# Changing an antibody Fv against Rho

The target was the RNA-binding domain of *Ehrlichia chaffeensis* transcription termination factor Rho 1.

Target sequence: AAIGGGVVEILSDGFGFLRSPEANYAASGDDVYISAGQIKKFNLRTGDIVSGEIRAPSEKERYFTLVKAHSINFTD

Starting Fv, numbered sequentially along each chain: VH: QVQLVQSGAEVKKPGSSVKVSCKASGGTFSDVIIHWVRQAPGQGLEWIGRIIPEDGTINYNQKFKGRATITADKSTSTAYMELSSLRSEDTAVYYCARTNEEREGVYDYWGQGTLVTVSS VL: QIQLTQSPSSLSASVGDRVTITCSASSSVRAAYWYQQKPGKAPKAWIYYTNHLLSGVPSRFSGSGSGTDYTLTISSLQPEDFATYYCQQTYQVPRTFGGGTKVEIK

Backbone model:
């Protein structure tokens, strides 16, 4: 399984992305999408630092997607 | 191609209500998040509200003081916005717009607009 | 709620001119979004997340900014660019728009 990480930015409709320092935490094609469901499940907030399992975009998707969070702010 | 098709223009008296519909068609699935925005004649754009289907959260612009009701019917891919206790200042073109999560939540498609005229 | 102030409210310019439109937020919004609207038509998405052009938007358009201050620039104005441009923030509910900047033919 692929591992990804970044800093959470939650958008006003409830979904979000893991932003990277390489893009100075701005929107980038390398960002990892986080569904609203995952955000609720893990109680994520903008500014949280997350690493976990990611999956490649499917045929109609643009972004890698977070499927399982392993650490949040350096704690399991 | 994605289309948002709104109900037709309406003329209303003060104190009455209006319900505007917005049907998604042309490859848009019924789970599309629809926001409502209005524009008074010669004026700018004003956000009314939206519903988030995943958890049912509804947010309204407080400016409407509980006069707006937003609903959706997934079986018909149709969103509705009802505005009650109409006043002359509610005269505006009412738009529905869909967000695009792949483009950071931008309104990438808009309905054609529904003119609501409130006059005595 | 976060208020957006666009400047100028209108401008008159000639084809070929460089045009800059500003959008100032009452508090930090992390990104700005821009829409183009022509008379009698619904707005069209133009720029998302500060500097990403929508498909079909000419490269003479650009966006920049951070925090509270954002700009839309047209490097060489063309006849089809005469329209009203609105900025939007999506950082906080309610989403809010700037008052618009009408770009007119001189």
């Amino acid at each position: 399984a692929a591992i990804g990480g970044g800093v959470v930015e939650i958008l006003s409709d409830g979904f979000g992305f893991l932003r990277s320092p390489e893009a100075n935490y701005a929107a980038s094609g390398d960002d990892v999408y986080i569904s609203a469901g995952q955000i609720k499940k893990f109680n994520l907030r903008t500014g949280d630092i997350v690493s976990g399992e990611i999956r490649a975009p499917s045929e109609k998707e643009r972004y890698f997607t977070l499927v399982k969070a392993h650490s949040i702010n350096f704690t399991d | 191609q994605v289309q948002l098709v709104q109900s037709g223009a309406e003329v209303k008296k003060p104190g009455s209500s209006v319900k505007v519909s917005c049907k998604a068609s042309g490859g848009t699935f019924s789970d599309v998040i629809i926001h409502w925005v209005r524009q008074a004649p010669g004026q700018g754009l004003e956000w009314i509200g939206r519903i988030i289907p995943e958890d049912g959260t509804i947010n309204y612009n407080q400016k409407f003081k509980g006069r707006a009701t937003i609903t959706a019917d997934k079986s018909t891919s149709t969103a509705y916005m009802e505005l009650s206790s109409l006043r002359s200042e509610d005269t505006a073109v009412y738009y529905c717009a869909r967000t695009n999560e792949e483009r950071e939540g931008v309104y990438d498609y808009w309905g054609q607009g529904t003119l609501v005229t409130v006059s005595s | 709620q976060i208020q957006l102030t666009q400047s100028p409210s209108s401008l008159s310019a000639s084809v070929g001119d460089r045009v800059t439109i500003t959008c100032s937020a009452s508090s930090s919004v992390r990104a700005a979004y821009w829409y183009q609207q022509k008379p009698g038509k619904a707005p069209k998405a133009w720029i998302y997340y500060t500097n990403h052009l929508l498909s079909g938007v000419p490269s003479r358009f650009s966006g920049s900014g951070s925090g509270t201050d954002y700009t839309l620039t047209i490097s060489s104005l063309q006849p089809e660019d005469f329209a009203t441009y609105y900025c939007q923030q999506t950082y906080q509910v309610p989403r809010t728009f700037g008052g618009g900047t009408k770009v007119e033919i001189k």

All structures and shifts in binding were computed predictions, and none was checked by experiment.

## Variant 1: heavy-chain glutamate 104 to leucine; light-chain arginine 30 to lysine, glutamine 92 to lysine

The starting Fv could not be placed reliably on the target, so the old residues' contacts were unknown. This variant was predicted to improve binding greatly and became the incumbent.

Heavy-chain Leu104 nestled against target Phe15, Phe17 and Tyr33, an aromatic patch that probably suited leucine better than a charge. Light-chain Lys30 formed a salt bridge with target Glu9 and hydrogen-bonded to the Tyr25 backbone, despite the positive Arg19 nearby. Light-chain Lys92 only grazed target Ser12. No single change could be credited.

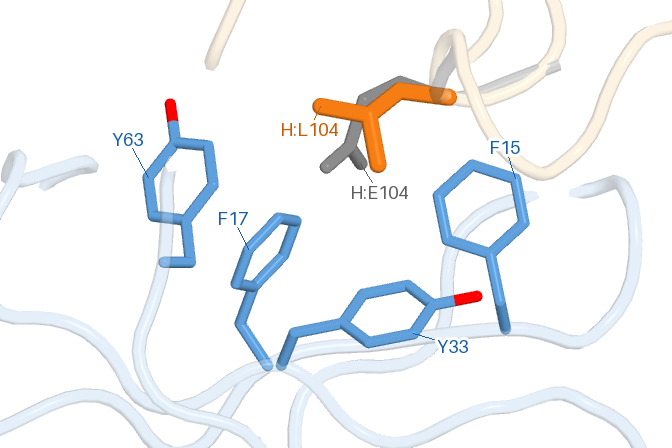
Heavy-chain glutamate 104 (gray, overlaid) to leucine (orange), with target Phe15, Phe17, Tyr33 and Tyr63 (blue). The close-ups each come from a single predicted structure, whose polar contacts are dashed; a bond that most other predictions lack is treated as absent in the text.

## Variant 2: heavy-chain glutamate 54 to aspartate, threonine 99 to tyrosine, glutamate 101 to tryptophan

Glu54 had no lasting contact, Thr99 brushed target Asp13, and Glu101 lay against target Phe15 while hydrogen-bonding to Tyr33 and the Ala36 backbone. The modelled interaction got much weaker. No reliable placement remained, perhaps because two large rings crowded the interface.

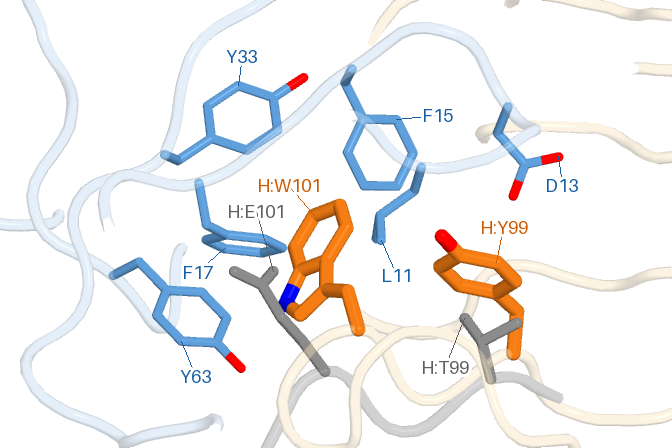
Heavy-chain glutamate 101 to tryptophan and threonine 99 to tyrosine, with target Asp13, Phe15 and Tyr33.

## Variant 3: light-chain lysine 30 to arginine, histidine 52 to asparagine, threonine 90 to isoleucine

Lys30 held target Glu9 and Tyr25, His52 hydrogen-bonded to target Arg62 and Tyr63, and Thr90's backbone bonded to target Ser12. This variant was expected to be a weaker binder. Ile90 added packing against target Leu11, but the lost bonds, including those to Tyr25 and Tyr63, may have outweighed it.

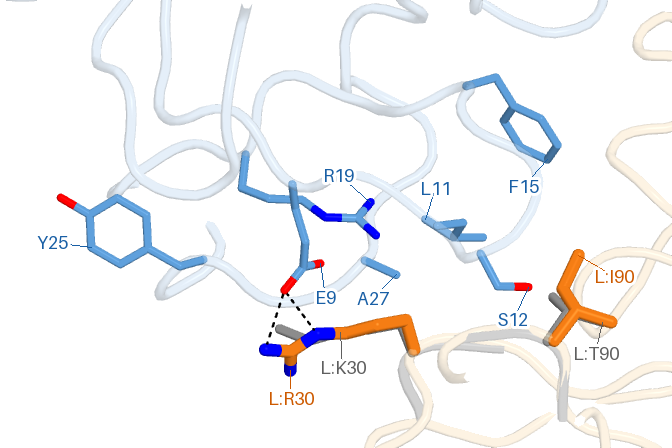
Light-chain lysine 30 to arginine and threonine 90 to isoleucine, with target Glu9, Leu11, Ser12 and Tyr25.

## Variant 4: light-chain lysine 92 to serine

Lys92 had only glancing contact with target Ser12. Serine was predicted to impair binding severely, leaving the complex uncertain. The contacts did not explain this.

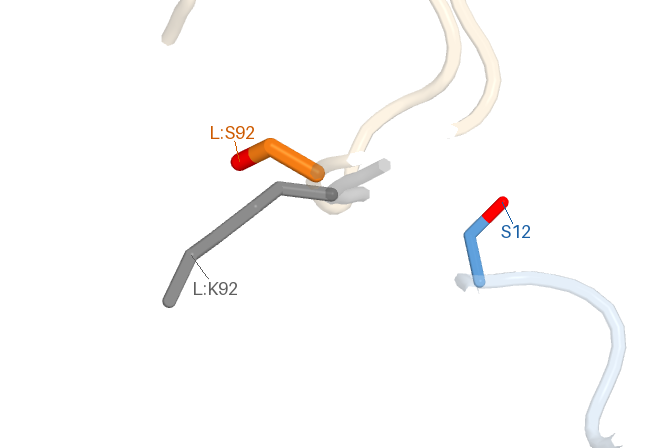
Light-chain lysine 92 to serine, with target Ser12.

## Variant 5: heavy-chain arginine 50 to threonine

Arg50 formed a salt bridge with target Asp13 and hydrogen-bonded to the Ser12 backbone. Threonine was far inferior by the score, with no dependable placement. Short and neutral, it probably could replace neither interaction.

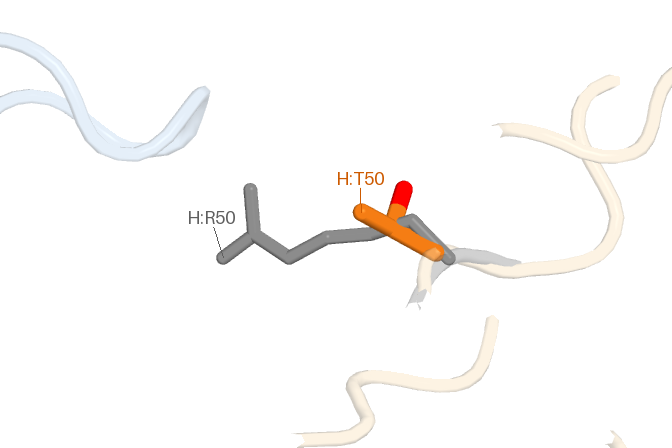
Heavy-chain arginine 50 to threonine, overlaid.

## Variant 6: heavy-chain threonine 99 to glutamine

Thr99 just reached target Asp13. With glutamine, the modelled interaction got much weaker. The Fv had no settled position, suggesting too little room for a longer side chain.

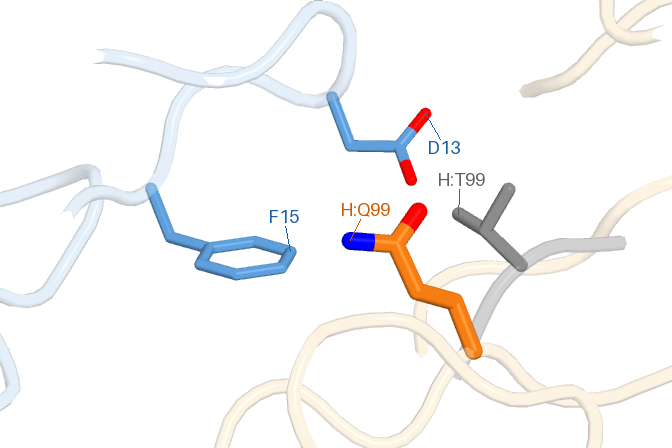
Heavy-chain threonine 99 to glutamine, with target Asp13 and Phe15.

## Variant 7: heavy-chain glutamate 54 to isoleucine

Glu54, in CDR-H2, had no consistent partner on the target. The change was predicted to impair binding. Isoleucine found no partner either, so direct contacts offered no explanation.

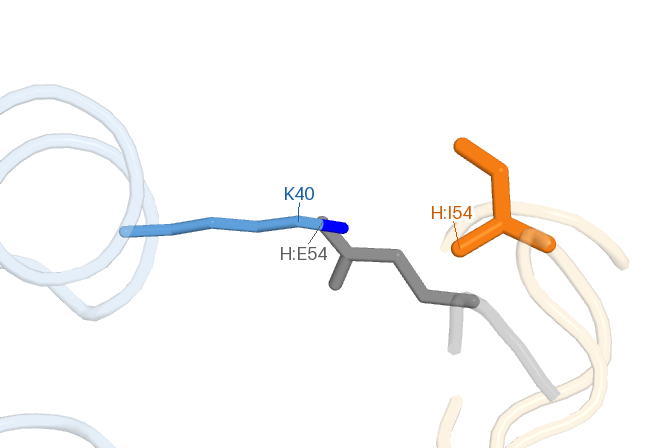
Heavy-chain glutamate 54 to isoleucine, with target Lys40.

## Variant 8: light-chain tyrosine 91 to leucine, valine 93 to leucine

Tyr91 leaned on target Glu9 and hydrogen-bonded to it, while its backbone paired with that of Ser12. Val93 skimmed the same serine. Expected to be a stronger binder, this variant became the incumbent.

Leu91 gave up the Glu9 hydrogen bond, kept the other contacts and reached target Leu11, while Leu93 settled against target Ser12. Closer packing from either leucine, or both, probably helped.

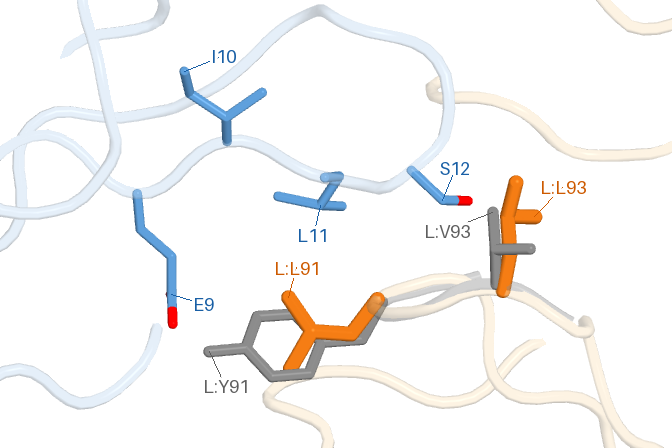
Light-chain tyrosine 91 and valine 93 to leucine, with target Glu9, Ile10, Leu11 and Ser12.

## Variant 9: light-chain tyrosine 49 to tryptophan, lysine 92 to glutamine

Tyr49 rested against target Phe17 and Tyr63 and hydrogen-bonded to Arg19; Lys92 grazed target Ser12. By the score, this pair was far inferior.

Trp49 gained contact with target Leu11 and traded the Arg19 bond for one to Tyr63. Despite a new salt bridge elsewhere, heavy-chain Thr99 lost a bond to target Asp13, and packing disappeared between heavy-chain Leu104 and target Phe17, and between light-chain Lys30 and target Glu9. The larger ring may have displaced its neighbours, but replacing Lys92 alone had also been costly.

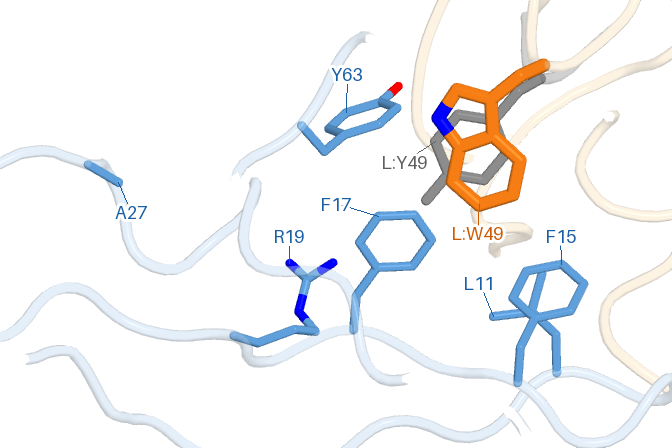
Light-chain tyrosine 49 to tryptophan, with target Leu11, Phe17, Arg19 and Tyr63.

## Variant 10: heavy-chain threonine 99 to lysine

In the incumbent, Thr99 now hydrogen-bonded to target Asp13. Lysine was predicted to impair binding greatly, and no trustworthy complex emerged. Its length probably mattered more than its complementary charge.

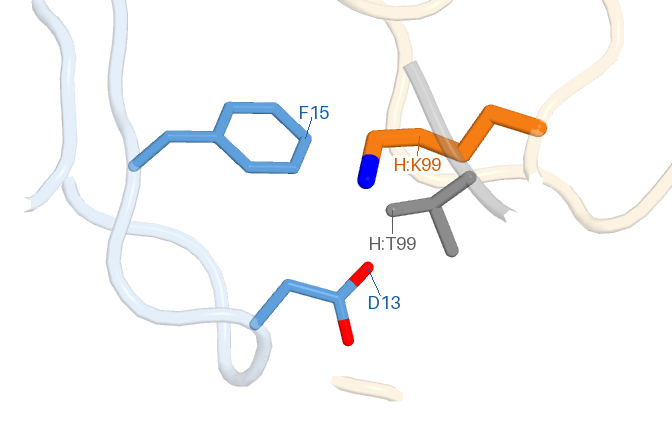
Heavy-chain threonine 99 to lysine, with target Asp13 and Phe15.

## Variant 11: heavy-chain threonine 99 to serine

This change again replaced the threonine bonded to target Asp13. The modelled interaction got stronger, making this variant the incumbent. Serine kept the bond, although heavy-chain Glu101 stopped packing against target Tyr33. Shedding a methyl group while retaining the hydroxyl may have eased a tight fit.

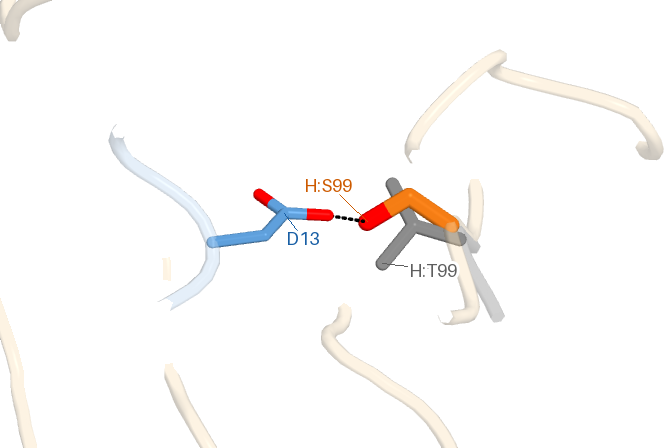
Heavy-chain threonine 99 to serine, with target Asp13.

## Variant 12: heavy-chain leucine 104 to phenylalanine, glycine 105 to arginine; light-chain threonine 90 to tyrosine

Leu104 covered the target's aromatic patch, Gly105 lightly touched target Asp13 and Phe15, and Thr90's backbone bonded to target Ser12. The result was expected to be a much weaker binder. Its placement was uncertain; added bulk was a plausible cause, though no one change could be blamed.

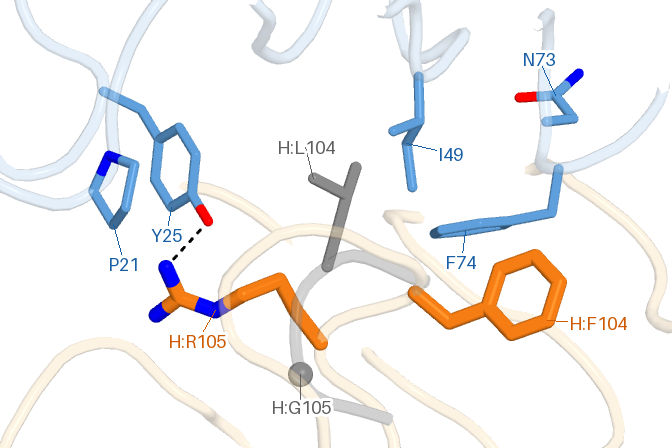
Heavy-chain leucine 104 to phenylalanine and glycine 105 to arginine, overlaid, with target Pro21, Tyr25 and Phe74.

## Variant 13: heavy-chain asparagine 100 to threonine

Asn100 made no persistent target contact. Predicted binding was about the same, so the incumbent stayed. Threonine likewise had no steady partner, which may explain the tolerance, although the links from heavy-chain Arg50 to target Asp13 and light-chain Tyr48 to target Arg62 were lost.

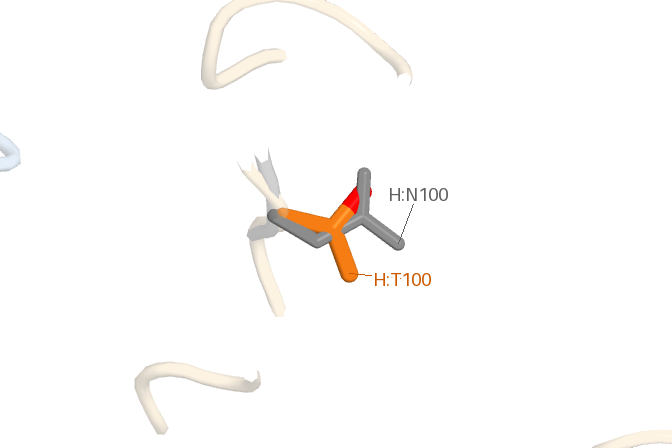
Heavy-chain asparagine 100 to threonine.

## Variant 14: heavy-chain arginine 50 to lysine; light-chain histidine 52 to aspartate, leucine 91 to valine

Arg50 engaged target Ser12 and Asp13, His52 target Arg62 and Tyr63, and Leu91 target Glu9, Leu11 and Ser12. The modelled interaction got weaker.

Lys50 lacked the Asp13 salt bridge, Asp52 gained one with Arg62 but lost Tyr63, and Val91 retained only Leu11. The shorter side chains apparently sacrificed more than they gained.

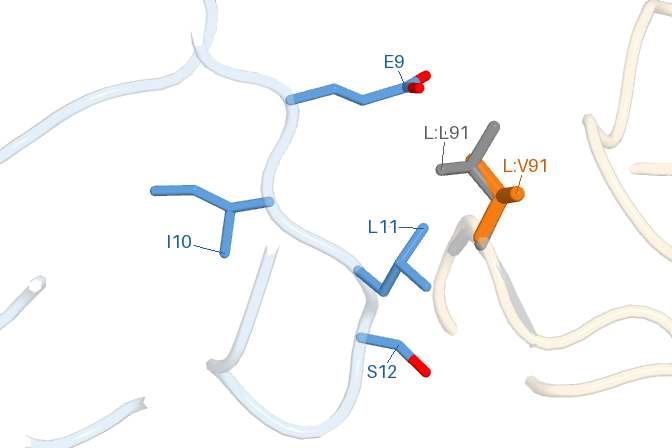
Light-chain leucine 91 to valine, with target Glu9, Ile10, Leu11 and Ser12.

## The resulting design

Variant 11, which also carried the changes of variants 1 and 8, was best overall. It had a confidently modelled interface and was predicted to bind far more strongly than the start.

Final sequence: VH: QVQLVQSGAEVKKPGSSVKVSCKASGGTFSDVIIHWVRQAPGQGLEWIGRIIPEDGTINYNQKFKGRATITADKSTSTAYMELSSLRSEDTAVYYCARSNEERLGVYDYWGQGTLVTVSS VL: QIQLTQSPSSLSASVGDRVTITCSASSSVKAAYWYQQKPGKAPKAWIYYTNHLLSGVPSRFSGSGSGTDYTLTISSLQPEDFATYYCQQTLKLPRTFGGGTKVEIK

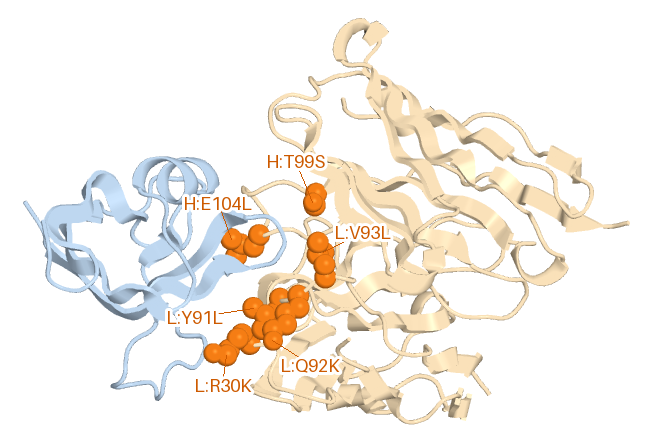
The final complex, with the target pale blue, the Fv pale orange and changed side chains as orange spheres.

## What this target wants from a binder

The predictions favored polar partners around the target's Ser12–Asp13 loop: arginines at heavy-chain 50 and light-chain 95, a small hydroxyl side chain at heavy-chain 99, and backbone bonds from light-chain 90 and 91. The target's aromatic surface was covered by heavy-chain Leu104 and Glu101 and light-chain Tyr49, while leucines at light-chain 91 and 93, tested together, added packing.

Other polar contacts joined light-chain Lys30 to target Glu9, light-chain His52 to target Arg62 and Tyr63, and heavy-chain Asp55 to target Lys40. Light-chain Lys92 and heavy-chain Glu54 were preferred for unclear reasons.

The predictions disfavored long side chains at heavy-chain 99, replacing heavy-chain Arg50, and every tested combination that introduced a larger aromatic residue.